# Substitutions in a minibinder against an F-box domain-containing protein

The target is an F-box domain-containing protein from Pooideae.

Target sequence: MGISPSSLRPPWSSRRAATKAAPPAATEGGGGTPVRLPLPHDVVFDILSWVPVKSACRFKSVCREWRALINDPAFVAAHKARAEPLLAIAADSCDEPSTLRLIDMDGHIIKVIKNSLPILRLVCSSPGNLMCVIGYALGIARVLNLATGEAAVIDLTSNFMGFGRAAPSGAYKIVCVSPGSTEILTVGDGVCWRQAQPLPSSSISYNSRPVVVRGVMYLILVSQLNGDSVICFDLESEEWKGGIRGPPSSERQRCDASLQELNGALCMLLPEVGNIYHGTMSIWLLIDSRKGVWIKVYSIPMDPSAYSLITPLRILGDNGKLLFHVTLSFDEFAVLQIYDPRHRTFTDAPKVLAGDNGGSISLCSLHLDSFLPANV

Starting binder sequence: MSKLLKAAMRMQRIADAAFPDPYLNELRDRAEELIEEAREKGGDDDVDLRVGVQMLQKRVYQYFR

Co-folded model of the target and the binder:
Amino acid sequence: MGISPSSLRPPWSSRRAATKAAPPAATEGGGGTPVRLPLPHDVVFDILSWVPVKSACRFKSVCREWRALINDPAFVAAHKARAEPLLAIAADSCDEPSTLRLIDMDGHIIKVIKNSLPILRLVCSSPGNLMCVIGYALGIARVLNLATGEAAVIDLTSNFMGFGRAAPSGAYKIVCVSPGSTEILTVGDGVCWRQAQPLPSSSISYNSRPVVVRGVMYLILVSQLNGDSVICFDLESEEWKGGIRGPPSSERQRCDASLQELNGALCMLLPEVGNIYHGTMSIWLLIDSRKGVWIKVYSIPMDPSAYSLITPLRILGDNGKLLFHVTLSFDEFAVLQIYDPRHRTFTDAPKVLAGDNGGSISLCSLHLDSFLPANV
Amino acid sequence: MSKLLKAAMRMQRIADAAFPDPYLNELRDRAEELIEEAREKGGDDDVDLRVGVQMLQKRVYQYFR
Repeated sequence: MGISPSSLRPPWSSRRAATKAAPPAATEGGGGTPVRLPLPHDVVFDILSWVPVKSACRFKSVCREWRALINDPAFVAAHKARAEPLLAIAADSCDEPSTLRLIDMDGHIIKVIKNSLPILRLVCSSPGNLMCVIGYALGIARVLNLATGEAAVIDLTSNFMGFGRAAPSGAYKIVCVSPGSTEILTVGDGVCWRQAQPLPSSSISYNSRPVVVRGVMYLILVSQLNGDSVICFDLESEEWKGGIRGPPSSERQRCDASLQELNGALCMLLPEVGNIYHGTMSIWLLIDSRKGVWIKVYSIPMDPSAYSLITPLRILGDNGKLLFHVTLSFDEFAVLQIYDPRHRTFTDAPKVLAGDNGGSISLCSLHLDSFLPANV
Repeated sequence: MSKLLKAAMRMQRIADAAFPDPYLNELRDRAEELIEEAREKGGDDDVDLRVGVQMLQKRVYQYFR
């Protein structure tokens, strides 16, 4: 079975049924003991598709039928579609080892990963559960398998890089961009960097990191005469695919623009500051990359003096609430906030330590197809 | 020390500790300027200094995000 990331990018969150449970396998007696009828295959499939990855992996040892079911590509795809997203959070310091926490949407810590790389950036593949942890102080990345904890260490050729999964092949790639050079590495193929055509334009914005969405890496361009705001690199073909016009915006807004992945789409954040205490954050989604069609999905009134960085993470549920991370100005803390566009209200989540780099946060998930040990 | 001086020094430490990158020199230079200004002024009430340090923080955080 092939992986089709774009066809599997429905809502990033599926609501768990209240009746979901991981029933034990039916016990069979030996030597003439009456055998309970096994549950129908489709019932077992449905029940198991709702259990967490760790439980599903443990259940492979229950019986051969469950092992075969859980290894079935159709089951893996269904389980992936039902997986709840996690937040990967690190607070980091130049001087101290950091920890990486995976938390669920209810705030429960699912996993803690010890890390010795200072000054971190977290980039999770989407889809998939490989995470690239960039240690800016050393110019290296660790590509972590979130399910197993296994990691590969990669020497980066530039800290200005993207990480993601190419489509349709599913290969995980790192693309490093520097003046006059574009270099690509396939994770798992050793340490050989391939050269691609250099970036066609020398005028990119370093105020926003590259973002990979559905196998395409996007960069913000600085003021182009043809009006292009974004340039694309296709991870599968390893080619620059040209520019895209951005959303309607002034040149002042574009100076502070940034990119993010939001619910499987590229989004652009365009701040507009009326004065030092009153501003608006506009959030636009790219809905047609060929034609450069963007829609504005949020217009959030915000005090620009109160924050240094805003990262939208996920559009929640059916009411359009937005989860985002806010790094507070002049503070060691960041907050998770939820914006309700219907009532134009904010709900604060607990403060998290920002660390020296403002706190690194990324949306991630655990999937069965990435549970295998890296070096088996 | 003042909040602004502390914040500017944090940004300088991050920029200095990162693996050499030709695009970081502007951030380092700006941090040095703001640290000097914050030491001269000694407090947190100067609006131009606050805006400058906040903008430095935004640029550093965006660069390393």

All structures and binding effects here are predicted by computation, and none is measured in a laboratory.

## 1. Q57->Y

Q: In the binder's third helix, Q57 rests against target S308 and hydrogen-bonds to it and to the backbone of F330. Is the Q57->Y mutant predicted to bind less well than the starting design?

A: Yes, less well, so the starting design remains the incumbent, the best so far. The mutant cannot be placed reliably on the target, leaving its contacts unknown. A bulky ring may fit poorly where a slender polar chain sits.

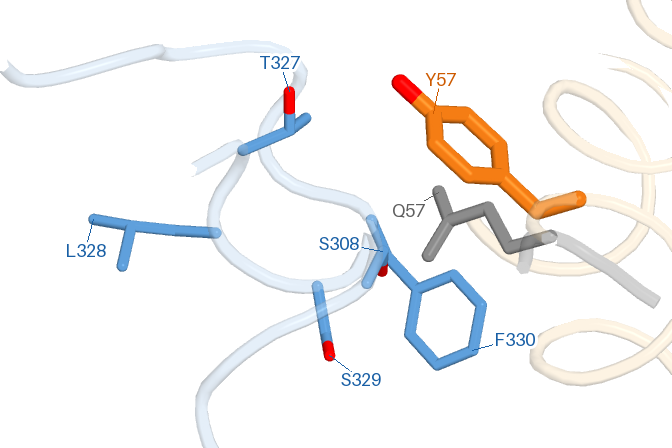
Q57->Y beside target S308, S329 and F330, with the old side chain gray, the new one orange and target residues blue. Dashes in these pictures mark polar contacts in a single prediction; a bond that most other predictions lack is treated as absent in the text.

## 2. R50->Q and R59->G

Q: Also in helix 3, R50 grazes target F330 and R59 grazes target N207. Would R50->Q with R59->G be a step backward?

A: Yes, predicted binding worsens, and both are dropped. Both positions stay marginal, but binder R10 loses its salt bridge to target D356 and its hydrogen bond to the G355 backbone. Glycine may destabilize the helix, though neither substitution is tested alone.

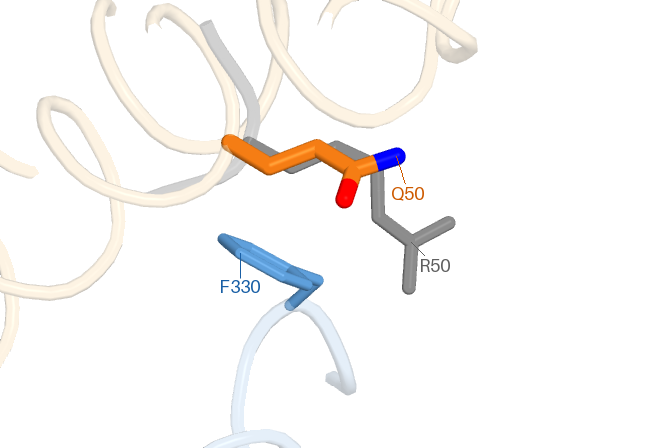
R50->Q beside target F330.

## 3. Q54->N and Q57->E

Q: Binder Q54 hydrogen-bonds to target S329 and the backbones of P304 and Y307, and touches S305 and F330. Binder Q57 engages target S308 and F330. Do Q54->N and Q57->E together enhance affinity over the incumbent?

A: Yes, predicted affinity is enhanced, and this mutant becomes the incumbent. The shorter N54 keeps target Y307, S329 and F330, while binder K58 takes over the bond to P304. E57 lies against target S308, S329 and F330, retaining the F330 backbone bond. The pair may fit these loops more snugly, but the credit cannot be divided.

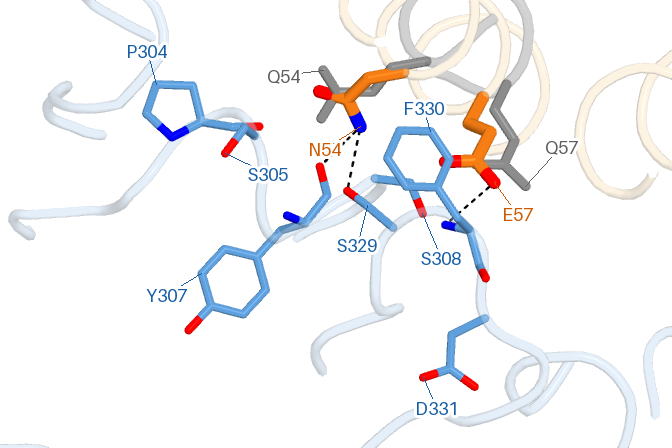
Q54->N and Q57->E among target P304, Y307, S308, S329 and F330.

## 4. Y23->N

Q: In binder helix 2, Y23 leans on target Y206 and N207 and hydrogen-bonds to the latter. Does Y23->N raise, lower or preserve binding?

A: It preserves predicted binding, and the incumbent stays. N23 still touches Y206 but lets go of N207, suggesting that neither the binder's ring nor that bond is essential.

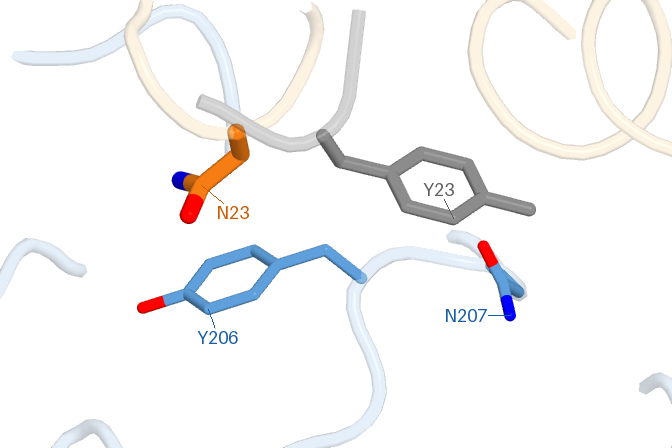
Y23->N beside target Y206 and N207.

## 5. Y63->F

Q: Late in helix 3, binder Y63 only brushes target N159, Y206 and R209. Does the Y63->F mutant bind less well than the incumbent?

A: No, it is predicted to bind about as well, and Y63 is retained. F63 settles against target N159. The hydroxyl, the only difference between these side chains, seems to contribute little.

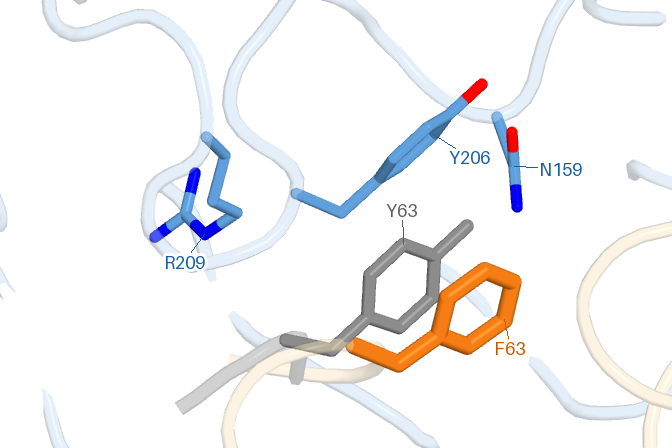
Y63->F near target N159, Y206 and R209.

## 6. L4->M

Q: L4, in the binder's first helix, sits against target F330. Would L4->M be a step backward?

A: No, the prediction is more like standing still, so leucine stays. M4 touches the same ring, which apparently accepts either of these similarly sized hydrophobic partners.

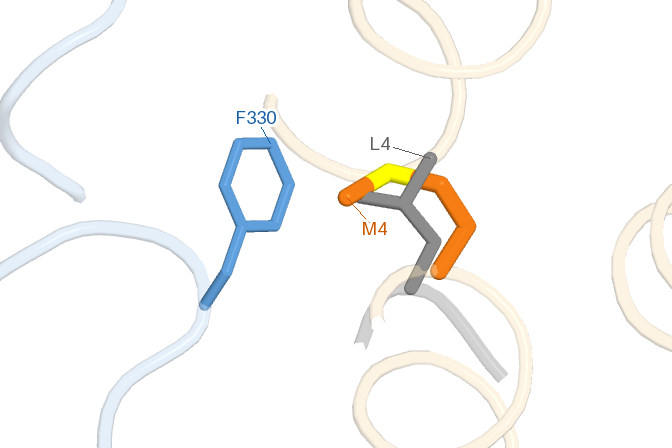
L4->M beside target F330.

## 7. K3->Q

Q: The neighboring binder residue, K3, also touches target F330. Does the K3->Q mutant show enhanced affinity over the incumbent?

A: No, computed affinity is comparable, and the substitution is left behind. Q3 keeps the F330 contact, which probably depends more on the side chain's carbon stem than on its charge.

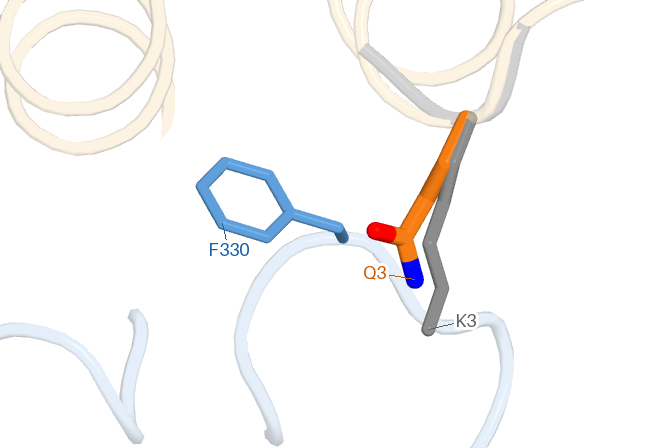
K3->Q beside target F330.

## 8. I14->W and F64->R

Q: In the incumbent, I14 of helix 1 lightly touches target D92 and Y136, and F64 of helix 3 rests on target L120. Does combining I14->W with F64->R raise, lower or preserve binding?

A: It preserves modelled binding, and neither is carried forward. W14 reaches target C94 and Y136. R64 gives up L120 for a salt bridge to target D92 and a hydrogen bond to the G358 backbone. Gains and losses may cancel, although the separate effects are unknown.

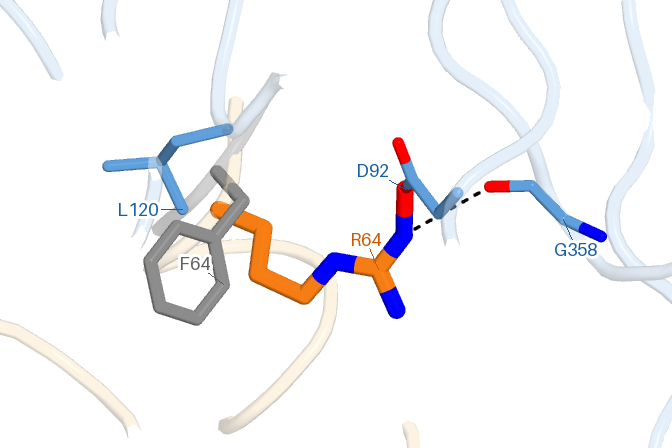
F64->R among target D92, L120 and G358.

## 9. E57->R and Y61->R

Q: Binder E57 contacts target S308, S329 and F330. One helical turn along, binder Y61 lies against target S308, L309 and T327 and hydrogen-bonds to N357. Does the mutant with E57->R and Y61->R bind less well than the incumbent?

A: Yes, it is predicted to bind far less well, and both are discarded. Both arginines form salt bridges with target E332, R61 adds one with D92, and R57 keeps the F330 backbone bond. Yet binder A7, V53 and N54 all come away from target F330. The new charge pairs probably cannot repay the disturbed packing, though neither substitution can be blamed alone.

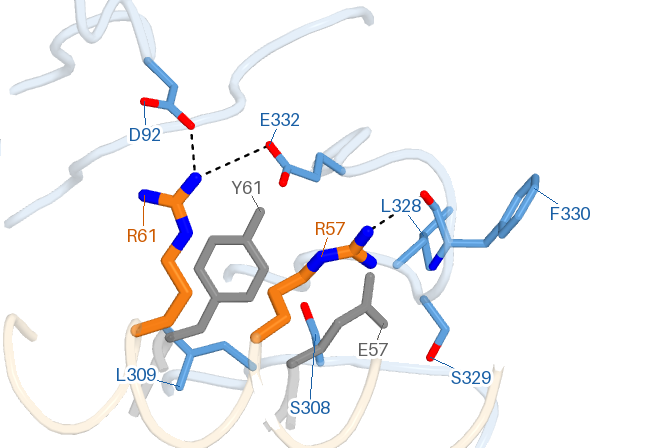
E57->R and Y61->R among target D92, S308, L309, F330 and E332.

## 10. E57->H

Q: Binder E57 fits against target S308, S329 and F330 and hydrogen-bonds to the F330 backbone. Would E57->H alone be a step backward?

A: Yes, predicted binding worsens greatly, and glutamate stays. H57 touches and hydrogen-bonds to target S308 but loses S329 and F330. Binder K58 also loses its bonds to the target backbone at P304 and Y307. The rigid ring seems unable to span the two loops as glutamate does.

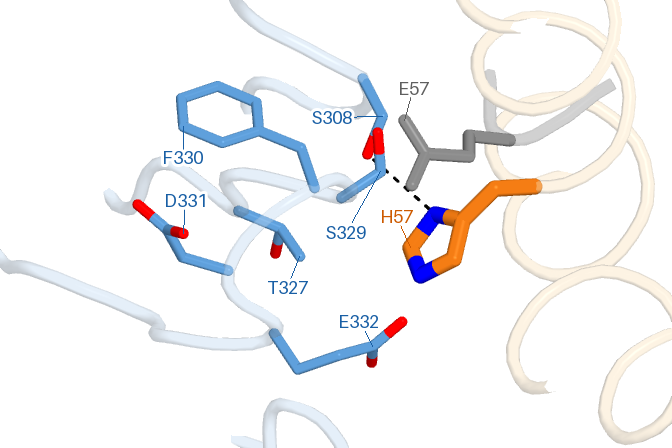
E57->H near target S308, S329 and F330.

## 11. F19->K

Q: In the loop after binder helix 1, F19 hydrogen-bonds through its backbone to target N159. Does the F19->K mutant show enhanced affinity over the incumbent?

A: Yes, predicted affinity is enhanced, making this the new incumbent. K19 keeps that bond, lies along target L138 and G139, and hydrogen-bonds to the L156 backbone. Elsewhere, binder R65 gains a salt bridge with target D92. Lysine probably suits these loops because its stem can pack while its amine donates a hydrogen bond, which a phenyl ring cannot.

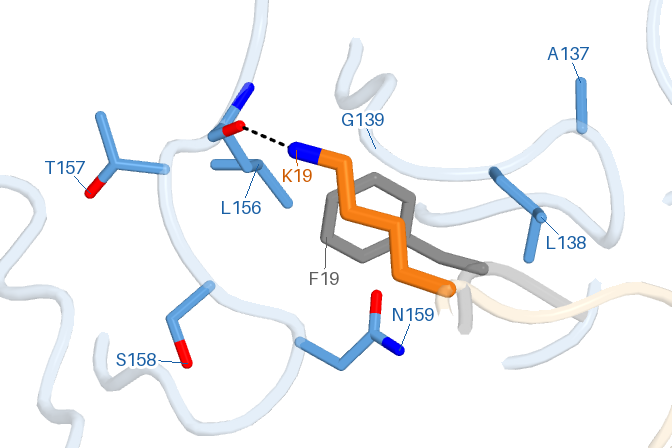
F19->K among target L138, G139, L156 and N159.

## 12. L24->V

Q: L24, in binder helix 2, scarcely reaches target N159. Does L24->V raise, lower or preserve binding?

A: It raises predicted binding, and the mutant becomes the incumbent. V24 is just as peripheral, so its own contacts do not explain the gain. Binder K19 adds a salt bridge to target D155 and contact with T157, and binder A17 forms a backbone hydrogen bond with target L138, while some contacts to N207 and D256 disappear. The smaller side chain may let the nearby binder loop settle differently.

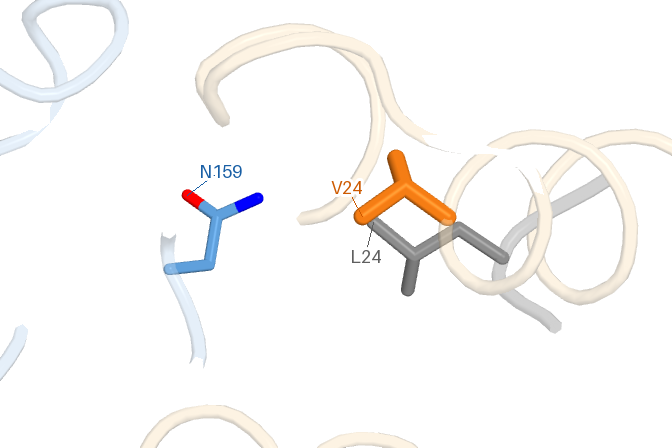
L24->V near target N159.

## 13. E57->V

Q: Binder E57 still spans target S308, S329 and F330, bonding to the F330 backbone. Does the E57->V mutant bind less well than the incumbent?

A: Yes, it is expected to bind less well, and the incumbent stands. V57 reaches only S308, while binder Y61 loses target S308 and L309 and binder F64 loses target L120. Valine is probably too short for this gap, and its side chain cannot hydrogen-bond.

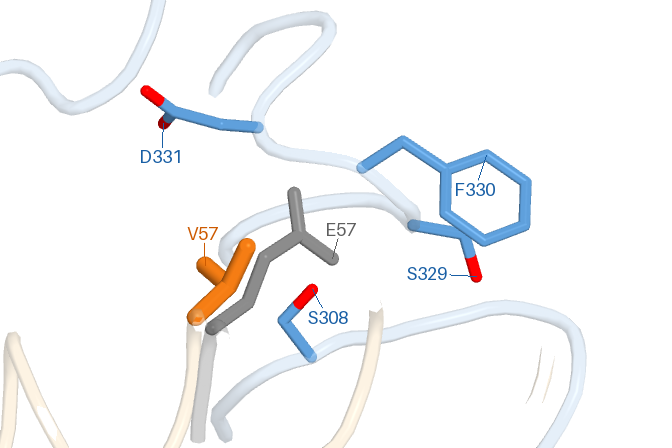
E57->V near target S308, S329 and F330.

## What this target wants from a binder

The best design overall carries F19->K, L24->V, Q54->N and Q57->E. It is predicted to bind far better than the start, with a confidently modelled interface.

Final binder sequence: MSKLLKAAMRMQRIADAAKPDPYVNELRDRAEELIEEAREKGGDDDVDLRVGVNMLEKRVYQYFR

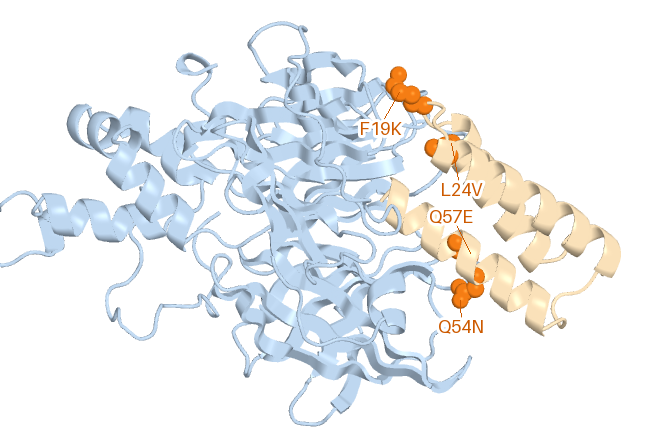
The whole final complex, with the target pale blue, the binder pale orange and side chains that differ from the start as orange spheres.

The predictions favor a binder that surrounds target F330, using positions 3, 4 and 7 of helix 1 and 50, 53, 54 and 57 of helix 3. Binder position 57 appears especially demanding, favoring a slender polar side chain that reaches both target S308 and the F330 backbone. Glutamate, paired with asparagine at 54, fares best. Nearby, binder K58 bonds to the target backbone, and Y61 covers target S308, L309 and T327.

At a second patch, the predictions favor lysine over phenylalanine at binder position 19, facing target D155 and the L156 backbone, with valine at 24 apparently helping indirectly. Binder positions 3, 4, 23 and 63 tolerate the alternatives tried without benefit.

They disfavor tyrosine, histidine or valine at binder position 57, arginines at 57 and 61 together, and R50->Q combined with R59->G. Extra salt bridges look like a poor trade when they cost packing around target F330.